# Tuning a nanobody against MobA

The target is molybdopterin-guanine dinucleotide biosynthesis protein MobA from Actinomycetota, possibly a single domain of it.

Target sequence: METWIDELAGALGEEPLLPEEVDTLLGTARDVAHRVERRITPLSTFLLGAAVGRREAAGTGRAEALAETLDTLRDKLPETPAG

Starting nanobody (VHH), numbered sequentially along the chain rather than by an antibody scheme: QVQLQESGGGLVQPGGSLRLSCAASGFTFSDYRMSWVRQAPGEGREWVSSISAVLPLTYYADSVKGRFTIARDNVKNTLYLLMDSLKSDDTAVYYCARTRGSTGEPTSWGQGTQVTVSS

The predicted pose of the binder on its target:
């Protein structure tokens, strides 16, 4: 998985994902799948990536761009059910 | 309902230290960017520090960089502000705020805790 995703990043001209980015993105994706719908997960990650890229193009550093977009996505998630 | 409860304020001498805490309930704490904002008597509110929800990136106002440290514990649903090298200019009511990730705009805040720095 990580090897293939690193090769994809290279093919797209992107830097490889850092381990904490992988963990955070997978955790957020799981939350979207469970708290919204599984089929929405890949759509949400596409939107996230586009928003990160636009911020970087405007001069925001990668870590800040990702943190800001994750904060935005997460504050829209439905609350988890009790129990 | 969203509840934010600050504590840890008090009277301290210049150069001293305090640790503020903010207990959060009524929402999924780990989903939100959190901030500290302060208000001195007769002044407007001044943003102090923010921390991202899950990718722990921290931000500080220039006036507190190097002296204050923001932290969060998503297991305990608690936000912290560690204040060192306190100055009289730091005297204010300190508020914990739940903030909108894209704008930094507060959506909820607590009652505040008083910090007084005087000789």
């Amino acid at each position: 998985m990580e090897t293939w995703i690193d090769e994809l990043a290279g093919a797209l001209g992107e830097e490889p994902l850092l381990p904490e980015e992988v963990d955070t993105l997978l955790g957020t994706a799981r939350d979207v799948a469970h708290r919204v719908e599984r089929r929405i997960t890949p759509l949400s990650t596409f939107l996230l990536g586009a928003a990160v890229g636009r911020r970087e193009a405007a001069g925001t550093g990668r870590a800040e761009a990702l943190a800001e977009t994750l904060d935005t996505l997460r504050d829209k998630l439905p609350e988890t059910p009790a129990g | 309902q969203v509840q934010l409860q600050e504590s840890g304020g008090g009277l301290v001498q210049p150069g001293g230290s305090l640790r503020l805490s903010c207990a959060a309930s009524g929402f999924t704490f780990s989903d939100y960017r959190m901030s500290w904002v302060r208000q001195a008597p007769g002044e407007g509110r001044e943003w102090v520090s923010s921390i991202s929800a899950v990718l722990p990136l921290t931000y500080y106002a220039d006036s507190v960089k190097g002296r204050f440290t923001i932290a969060r514990d998503n297991v305990k649903n608690t936000l912290y502000l560690l204040m060192d090298s306190l100055k009289s200019d730091d005297t204010a009511v300190y508020y914990c705020a739940r903030t909108r990730g894209s704008t930094g705009e507060p959506t909820s805040w607590g009652q505040g805790t008083q910090v007084t720095v005087s000789s």

Every binding outcome here is calculated from a predicted structure, so neither structures nor outcomes are measurements.

## 1. D31I

What happens when D31I replaces an aspartate in the binder's CDR1 with a branched, hydrophobic isoleucine?

Result: Predicted affinity falls sharply, and the starting design remains the current lead. Binder D31 forms salt bridges with target R35 and R74 and also rests against R74. With isoleucine, no reliable binding arrangement is predicted. A likely reason is that a hydrocarbon side chain cannot pair with the two positive arginines.

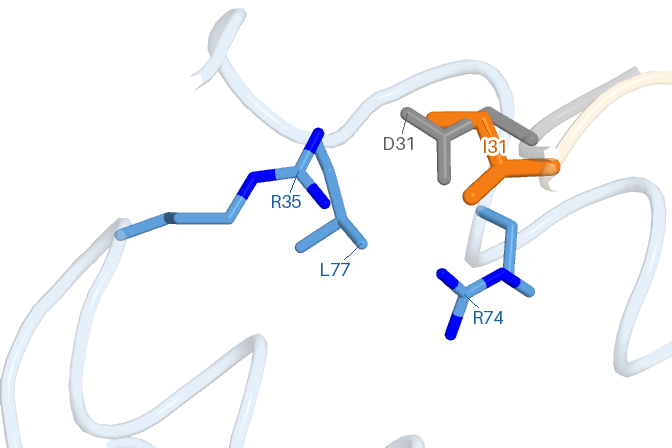
D31I is laid onto the earlier design's pose, with the old side chain in gray, the new one in orange and target R35, R74 and L77 in blue. The close-ups each come from a single predicted structure, whose polar contacts are dashed; the discussion ignores those that don't recur across predictions.

## 2. R100F

How does the binder respond when R100F trades a positive charge in CDR3 for an aromatic ring?

Result: The variant is strongly disfavored by the calculation. Binder R100 only grazes target D75, yet the phenylalanine variant cannot be placed on the target with confidence. So light a contact does not explain so large a loss, though arginine may help by attracting this acidic surface or by supporting the loop's shape.

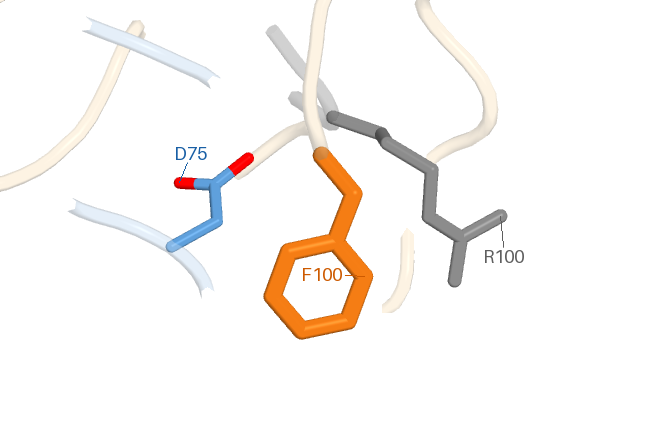
R100F is shown beside target D75.

## 3. T99V

T99V swaps a hydroxyl for a methyl group in CDR3 while keeping the branched shape. Does it matter?

Result: The variant outperforms the starting design in silico and becomes the current lead. Neither threonine nor valine keeps a stable contact with the target, so contacts do not account for the gain. Valine may sit better within the nanobody and steady the loop.

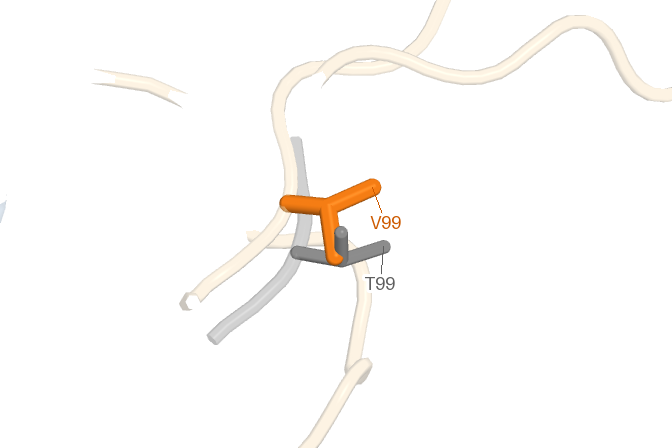
T99V is shown with no target residue near enough to draw.

## 4. D31K

What follows when D31K turns a negative charge in CDR1 into a positive one?

Result: This variant is far inferior by the score, and D31 stays. In the current lead, binder D31 bridges to target R35 and R74, but also lies near two acids, E79 and the target's own D31. The lysine variant has no dependable predicted pose. Any relief from the nearby acids is probably outweighed by losing the salt bridges and putting a positive charge beside the arginines.

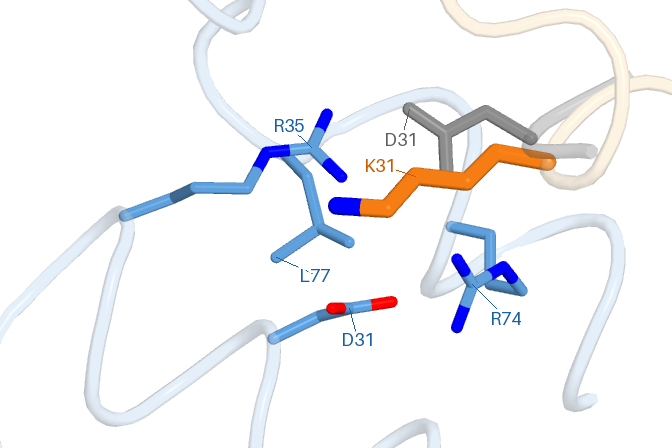
D31K is laid onto the earlier design's pose among target D31, R35, R74 and L77.

## 5. A53I

A53I enlarges a small hydrophobic side chain in CDR2. Which way does the prediction move?

Result: Predicted affinity falls steeply, so alanine is kept. Binder A53 makes a backbone hydrogen bond to target D71, whereas the isoleucine variant yields no convincing complex. A backbone bond requires a close approach, and a bulky, branched side chain plausibly prevents it.

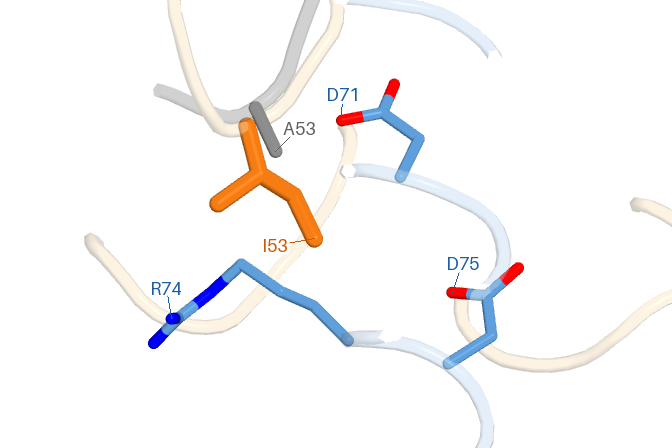
A53I is shown with target D71, R74 and D75.

## 6. V54L

What does one extra carbon do when V54L lengthens the next residue in CDR2?

Result: The variant underperforms the current lead in silico by a wide margin. Binder V54 nestles against target T24, L70 and R74, where two helical stretches meet. With leucine, the binder's placement becomes uncertain. Both residues are hydrophobic, which suggests that this spot selects for the compact shape of valine.

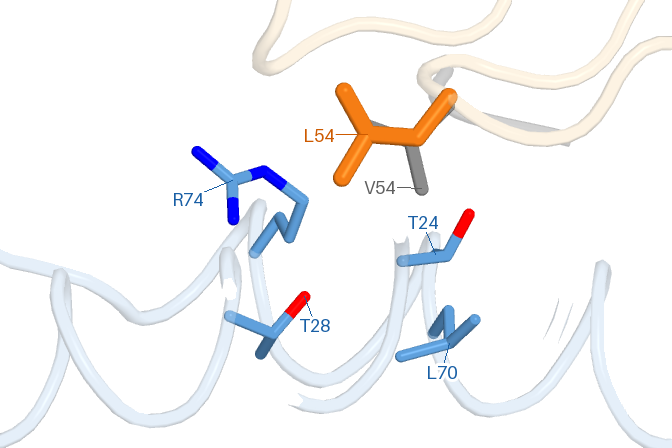
V54L is shown with target T24, T28, L70 and R74.

## 7. L55V

How does the design fare when L55V shortens a hydrophobic side chain in CDR2?

Result: The variant is inferior by the score and is set aside. Binder L55 lies against target T24, L66, A67 and L70, while valine retains only L66 and A67. The shorter side chain seems unable to span this largely nonpolar patch.

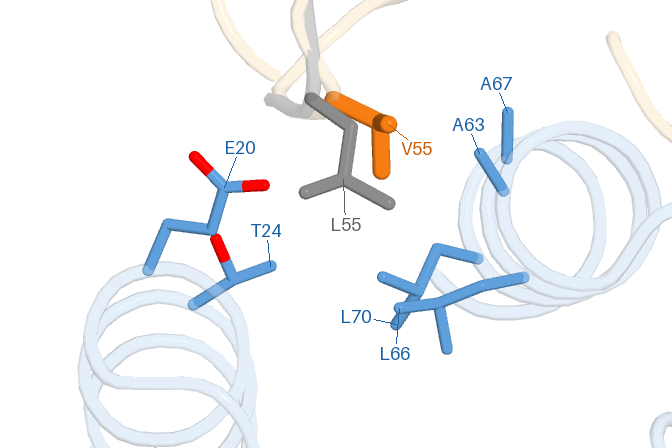
L55V is shown with target E20, T24, A63, L66, A67 and L70.

## 8. L57Y

L57Y exchanges a CDR2 leucine for an aromatic ring bearing a hydroxyl. What is the effect?

Result: Predicted affinity rises, and L57Y joins T99V in the current lead. Leucine touches target E64 and A67, and tyrosine extends that footprint to A63. Elsewhere, binder L55 loses contact with target A67, and binder R100 is no longer close to the like charge of target K76. Broader coverage of the helix by the ring is a plausible source of the gain.

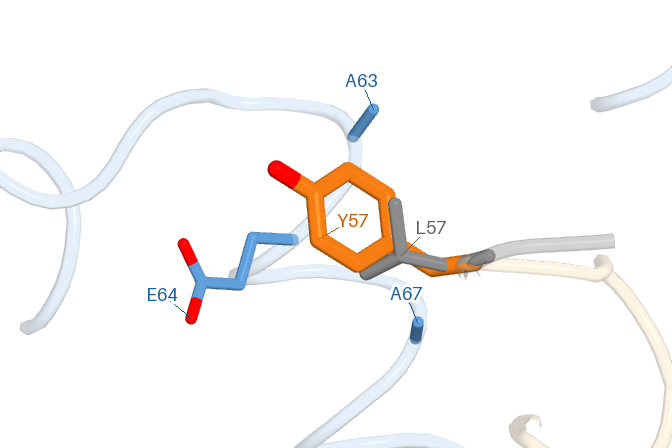
L57Y is shown against target A63, E64 and A67.

## 9. G104K

What comes of G104K, which puts a long, positive side chain at a flexible glycine in CDR3?

Result: The substitution is favored by the calculation and is carried forward. Neither residue holds a persistent target contact at this stage, so no direct interaction explains the gain. Lysine may offer longer-range attraction to a target helix rich in acids, including E64, E68, D71 and D75.

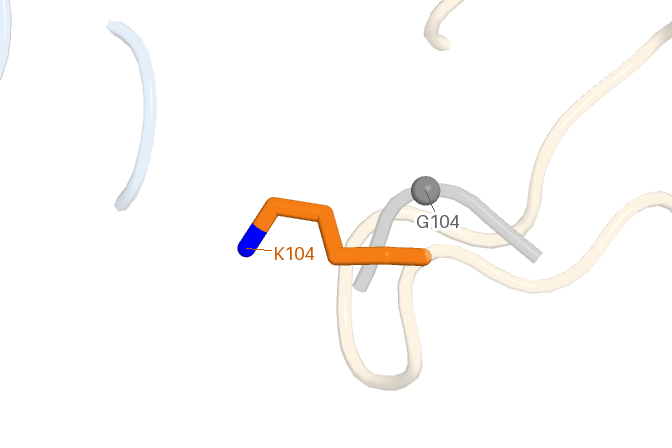
G104K is shown with no target residue close enough to include.

## 10. D31E

D31E keeps the negative charge in CDR1 and extends it by one methylene group. How does it compare?

Result: It is heavily disfavored by the calculation, and the current lead stands. Binder D31 pairs with target R35 and R74, with target E79 nearby. Glutamate could form the same salt bridges in principle, but no trustworthy pose emerges. Charge alone appears insufficient here, and the reach of the carboxylate probably matters too.

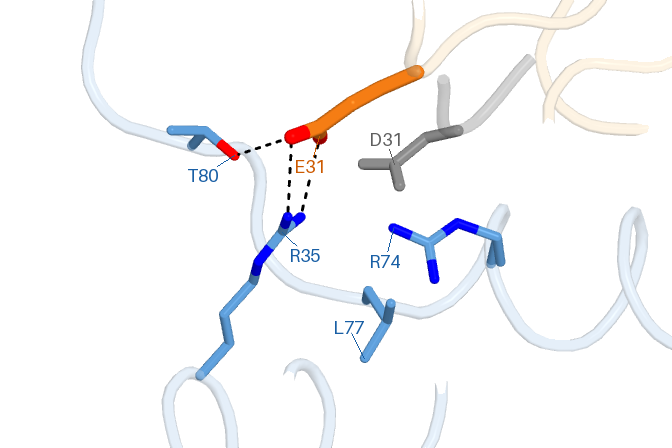
D31E is shown with target R35, R74, L77 and T80.

## 11. Y32H+Y57L

What happens when Y32H+Y57L places a smaller, polar ring in CDR1 and restores the original leucine in CDR2?

Result: The pair underperforms in silico, and neither substitution is kept. Binder Y32 only brushes target D75, whereas H32 hydrogen-bonds to it. Binder L57 touches target A67 as well as the A63 and E64 that Y57 covers, and binder K104 comes to rest on target E68.

Against these gains, binder S30 loses its backbone hydrogen bond to target R74, binder S52 leaves target A67, and binder Y59 loses its hydrogen bond to target E68. Those losses may outweigh the new contacts, though the blame cannot be assigned to either substitution alone.

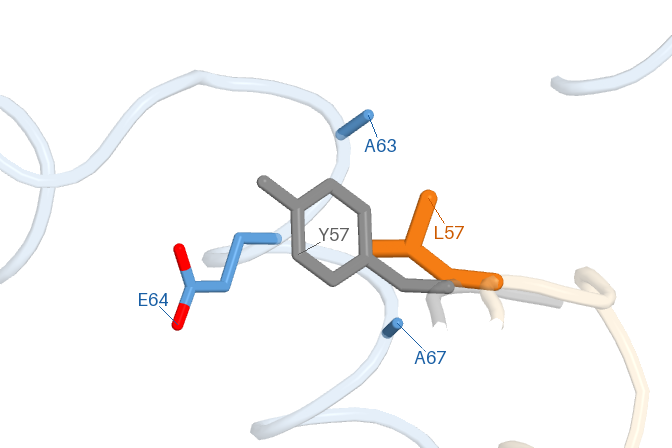
Y57L is shown with target A63, E64 and A67.

## 12. D31W+L55T

D31W+L55T brings a large aromatic residue into CDR1 and a small polar one into CDR2. Where does that leave the binder?

Result: Predicted affinity falls far below that of the current lead. Binder W31 lies against target R35, R74 and L77 but lacks the salt bridges of aspartate. Binder L55 contacts target E20, E21, T24 and L66, while threonine merely skims T24, A67 and L70.

The rest of the interface also shifts. New salt bridges link binder R33 to target E68 and binder R100 to target D75, but the backbone hydrogen bonds from binder S30 and G101 disappear. Both substitutions plausibly contribute to the loss.

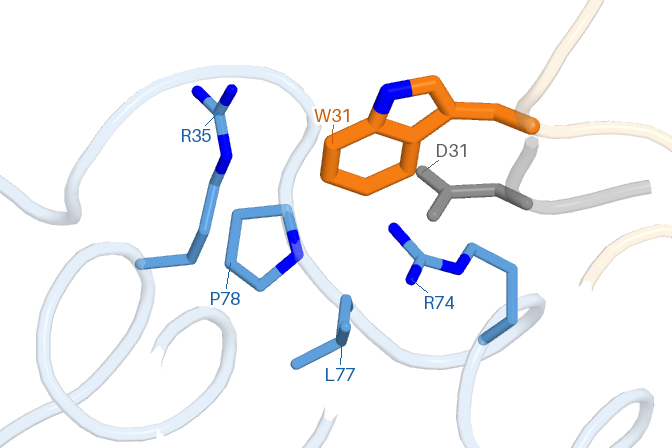
D31W is shown with target R35, R74, L77 and P78.

## 13. L55R

How does the prediction change when L55R replaces a CDR2 leucine with a long, positive arginine?

Result: The variant is markedly inferior by the score, so leucine stays. Binder L55 touches target E20 and E21 as well as T24 and L66, and those acids might seem natural partners for arginine. Yet no well-defined complex is predicted. The position probably depends on nonpolar packing, which a charged group that is costly to bury would disturb.

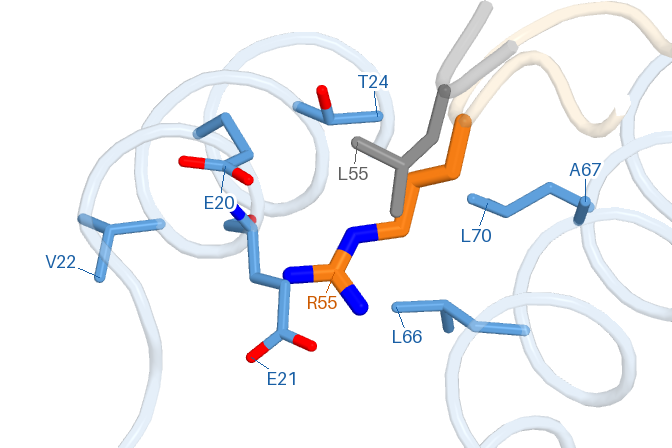
L55R is laid onto the earlier design's pose among target E20, E21, V22, T24, L66, A67 and L70.

## 14. Y59F

Y59F removes only the hydroxyl from a CDR2 tyrosine. Does the calculation notice?

Result: Predicted affinity falls a long way, and tyrosine is retained. Binder Y59 leans on target E64 and hydrogen-bonds to target E68. Phenylalanine keeps the E64 contact and adds target A67, but cannot make that bond.

Binder R33 and S52 gain contacts with target D71, and binder G101 with target T72. Meanwhile, binder S30, S52 and L55 lose their links to target R74, A67 and E20, respectively. The hydroxyl seems to help hold the wider interface in register.

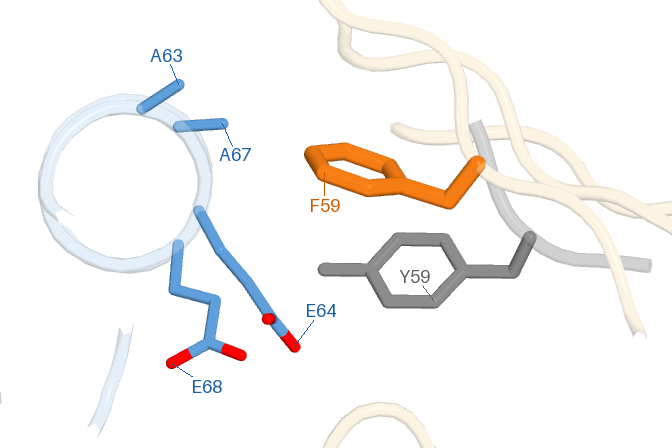
Y59F is shown with target A63, E64, A67 and E68.

## 15. S52T+T107I

What results from S52T+T107I, which adds a methyl group in CDR2 and makes a CDR3 residue more hydrophobic?

Result: The variant is superior by the score, and both substitutions enter the current lead. Binder S52 touches target A67, and T52 reaches target D71 as well. Binder position 107 has no lasting target contact before or after. Binder R33 also gains a salt bridge to target E68, and binder Y59 a hydrogen bond to target E64. A snugger fit along the helix may explain the gain, but neither substitution is tested alone.

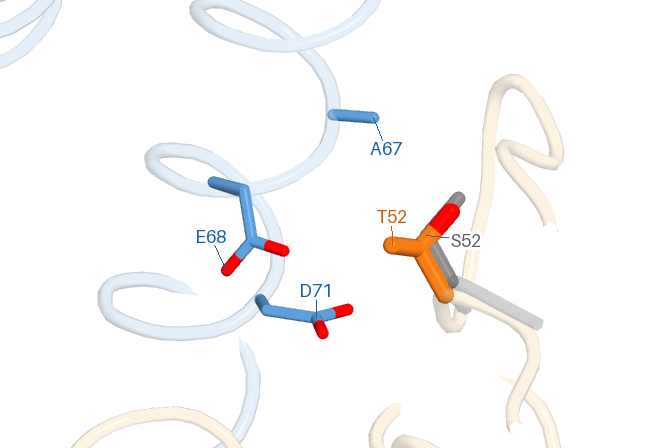
S52T is shown with target A67, E68 and D71.

## 16. D31W+S102Y

D31W+S102Y installs aromatic rings in both CDR1 and CDR3. How does the combination perform?

Result: It is disfavored by the calculation and is not adopted. Binder W31 again trades salt bridges for packing against target R35, R74 and L77. Binder Y102 keeps the serine's contact with target T72 and its backbone hydrogen bond to target D75, but swaps the side-chain bond to D75 for packing against D75 and K76.

Binder V54, Y57 and Y59 gain contacts, while CDR1 loses several: binder T28's side-chain bond to target E79, binder S30's backbone bond to target R74 and binder Y32's packing against target D75. The added surface apparently fails to repay the lost polar interactions, though the effect of S102Y alone is unknown.

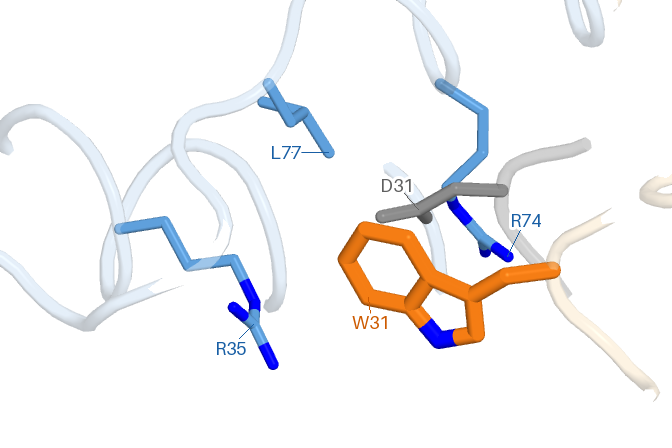
D31W is shown beside target R35, R74 and L77.

## 17. V54L+L55Y

What happens when V54L+L55Y enlarges two neighboring CDR2 residues together?

Result: The variant underperforms in silico, leaving the current lead in place. Binder L54 keeps the valine's contacts with target T24 and R74 but loses L70. Binder Y55 retains target E20, E21, T24, L66 and L70 and adds A63 and A67. Binder Y32 exchanges packing against target D75 for a hydrogen bond to target E79. The earlier result for V54L alone makes it a suspect, but the role of L55Y is unresolved.

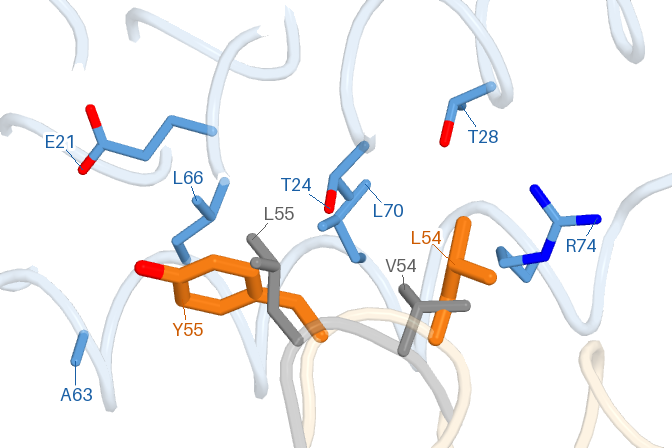
V54L+L55Y is shown with target E21, T24, T28, A63, L66, L70 and R74.

## The final design and what the target favors

The best design carries S52T+L57Y+T99V+G104K+T107I. It is far superior to the start by the score, and its interface is predicted with confidence.

Final sequence: QVQLQESGGGLVQPGGSLRLSCAASGFTFSDYRMSWVRQAPGEGREWVSSITAVLPYTYYADSVKGRFTIARDNVKNTLYLLMDSLKSDDTAVYYCARVRGSTKEPISWGQGTQVTVSS

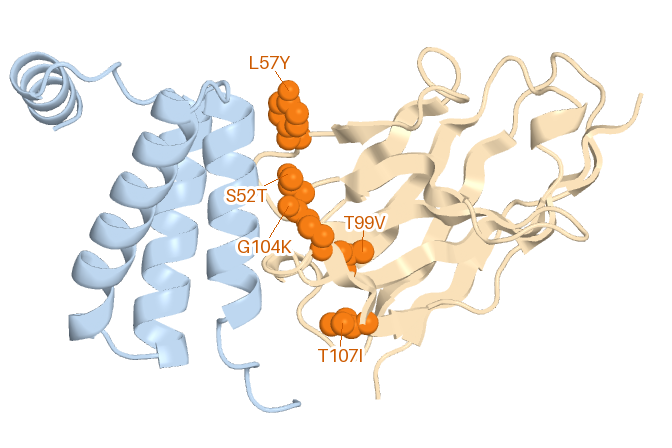
The final complex is shown with the target in pale blue, the binder in pale orange and the side chains that differ from the start as orange spheres.

The predictions favor a binder that matches this target's charges locally. In CDR1, that means aspartate at position 31, facing target R35 and R74. Every variant that replaces it fares worse, even with glutamate. Along the acidic helix, positive residues are favored: in the final model, binder R33 pairs with target E68 and D71, binder K104 pairs with target E68, and binder R100 lies against target D75.

In CDR2, the predictions favor a close fit of shape: a small A53 beside target D71, a compact V54 against target T24, L70 and R74, and a hydrophobic L55 reaching from target T24 to L66 and L70. Tyrosine is preferred at binder position 57, over target A63 and E64, and at 59, where it hydrogen-bonds to target E64 and E68. Binder T52 and I107 are supported only as a pair, while V99 helps without a stable target contact. Hydrogen bonds from binder T28, S30, G101 and S102 to target E79, R74 and D75 round out the modelled interface.

The calculations argue against extra bulk at binder positions 53 and 54, a shorter or positively charged residue at 55, and phenylalanine at 59 or 100. They also discourage judging a substitution by its new contacts alone, since variants that add contacts while losing existing salt bridges or hydrogen bonds repeatedly have lower predicted affinity.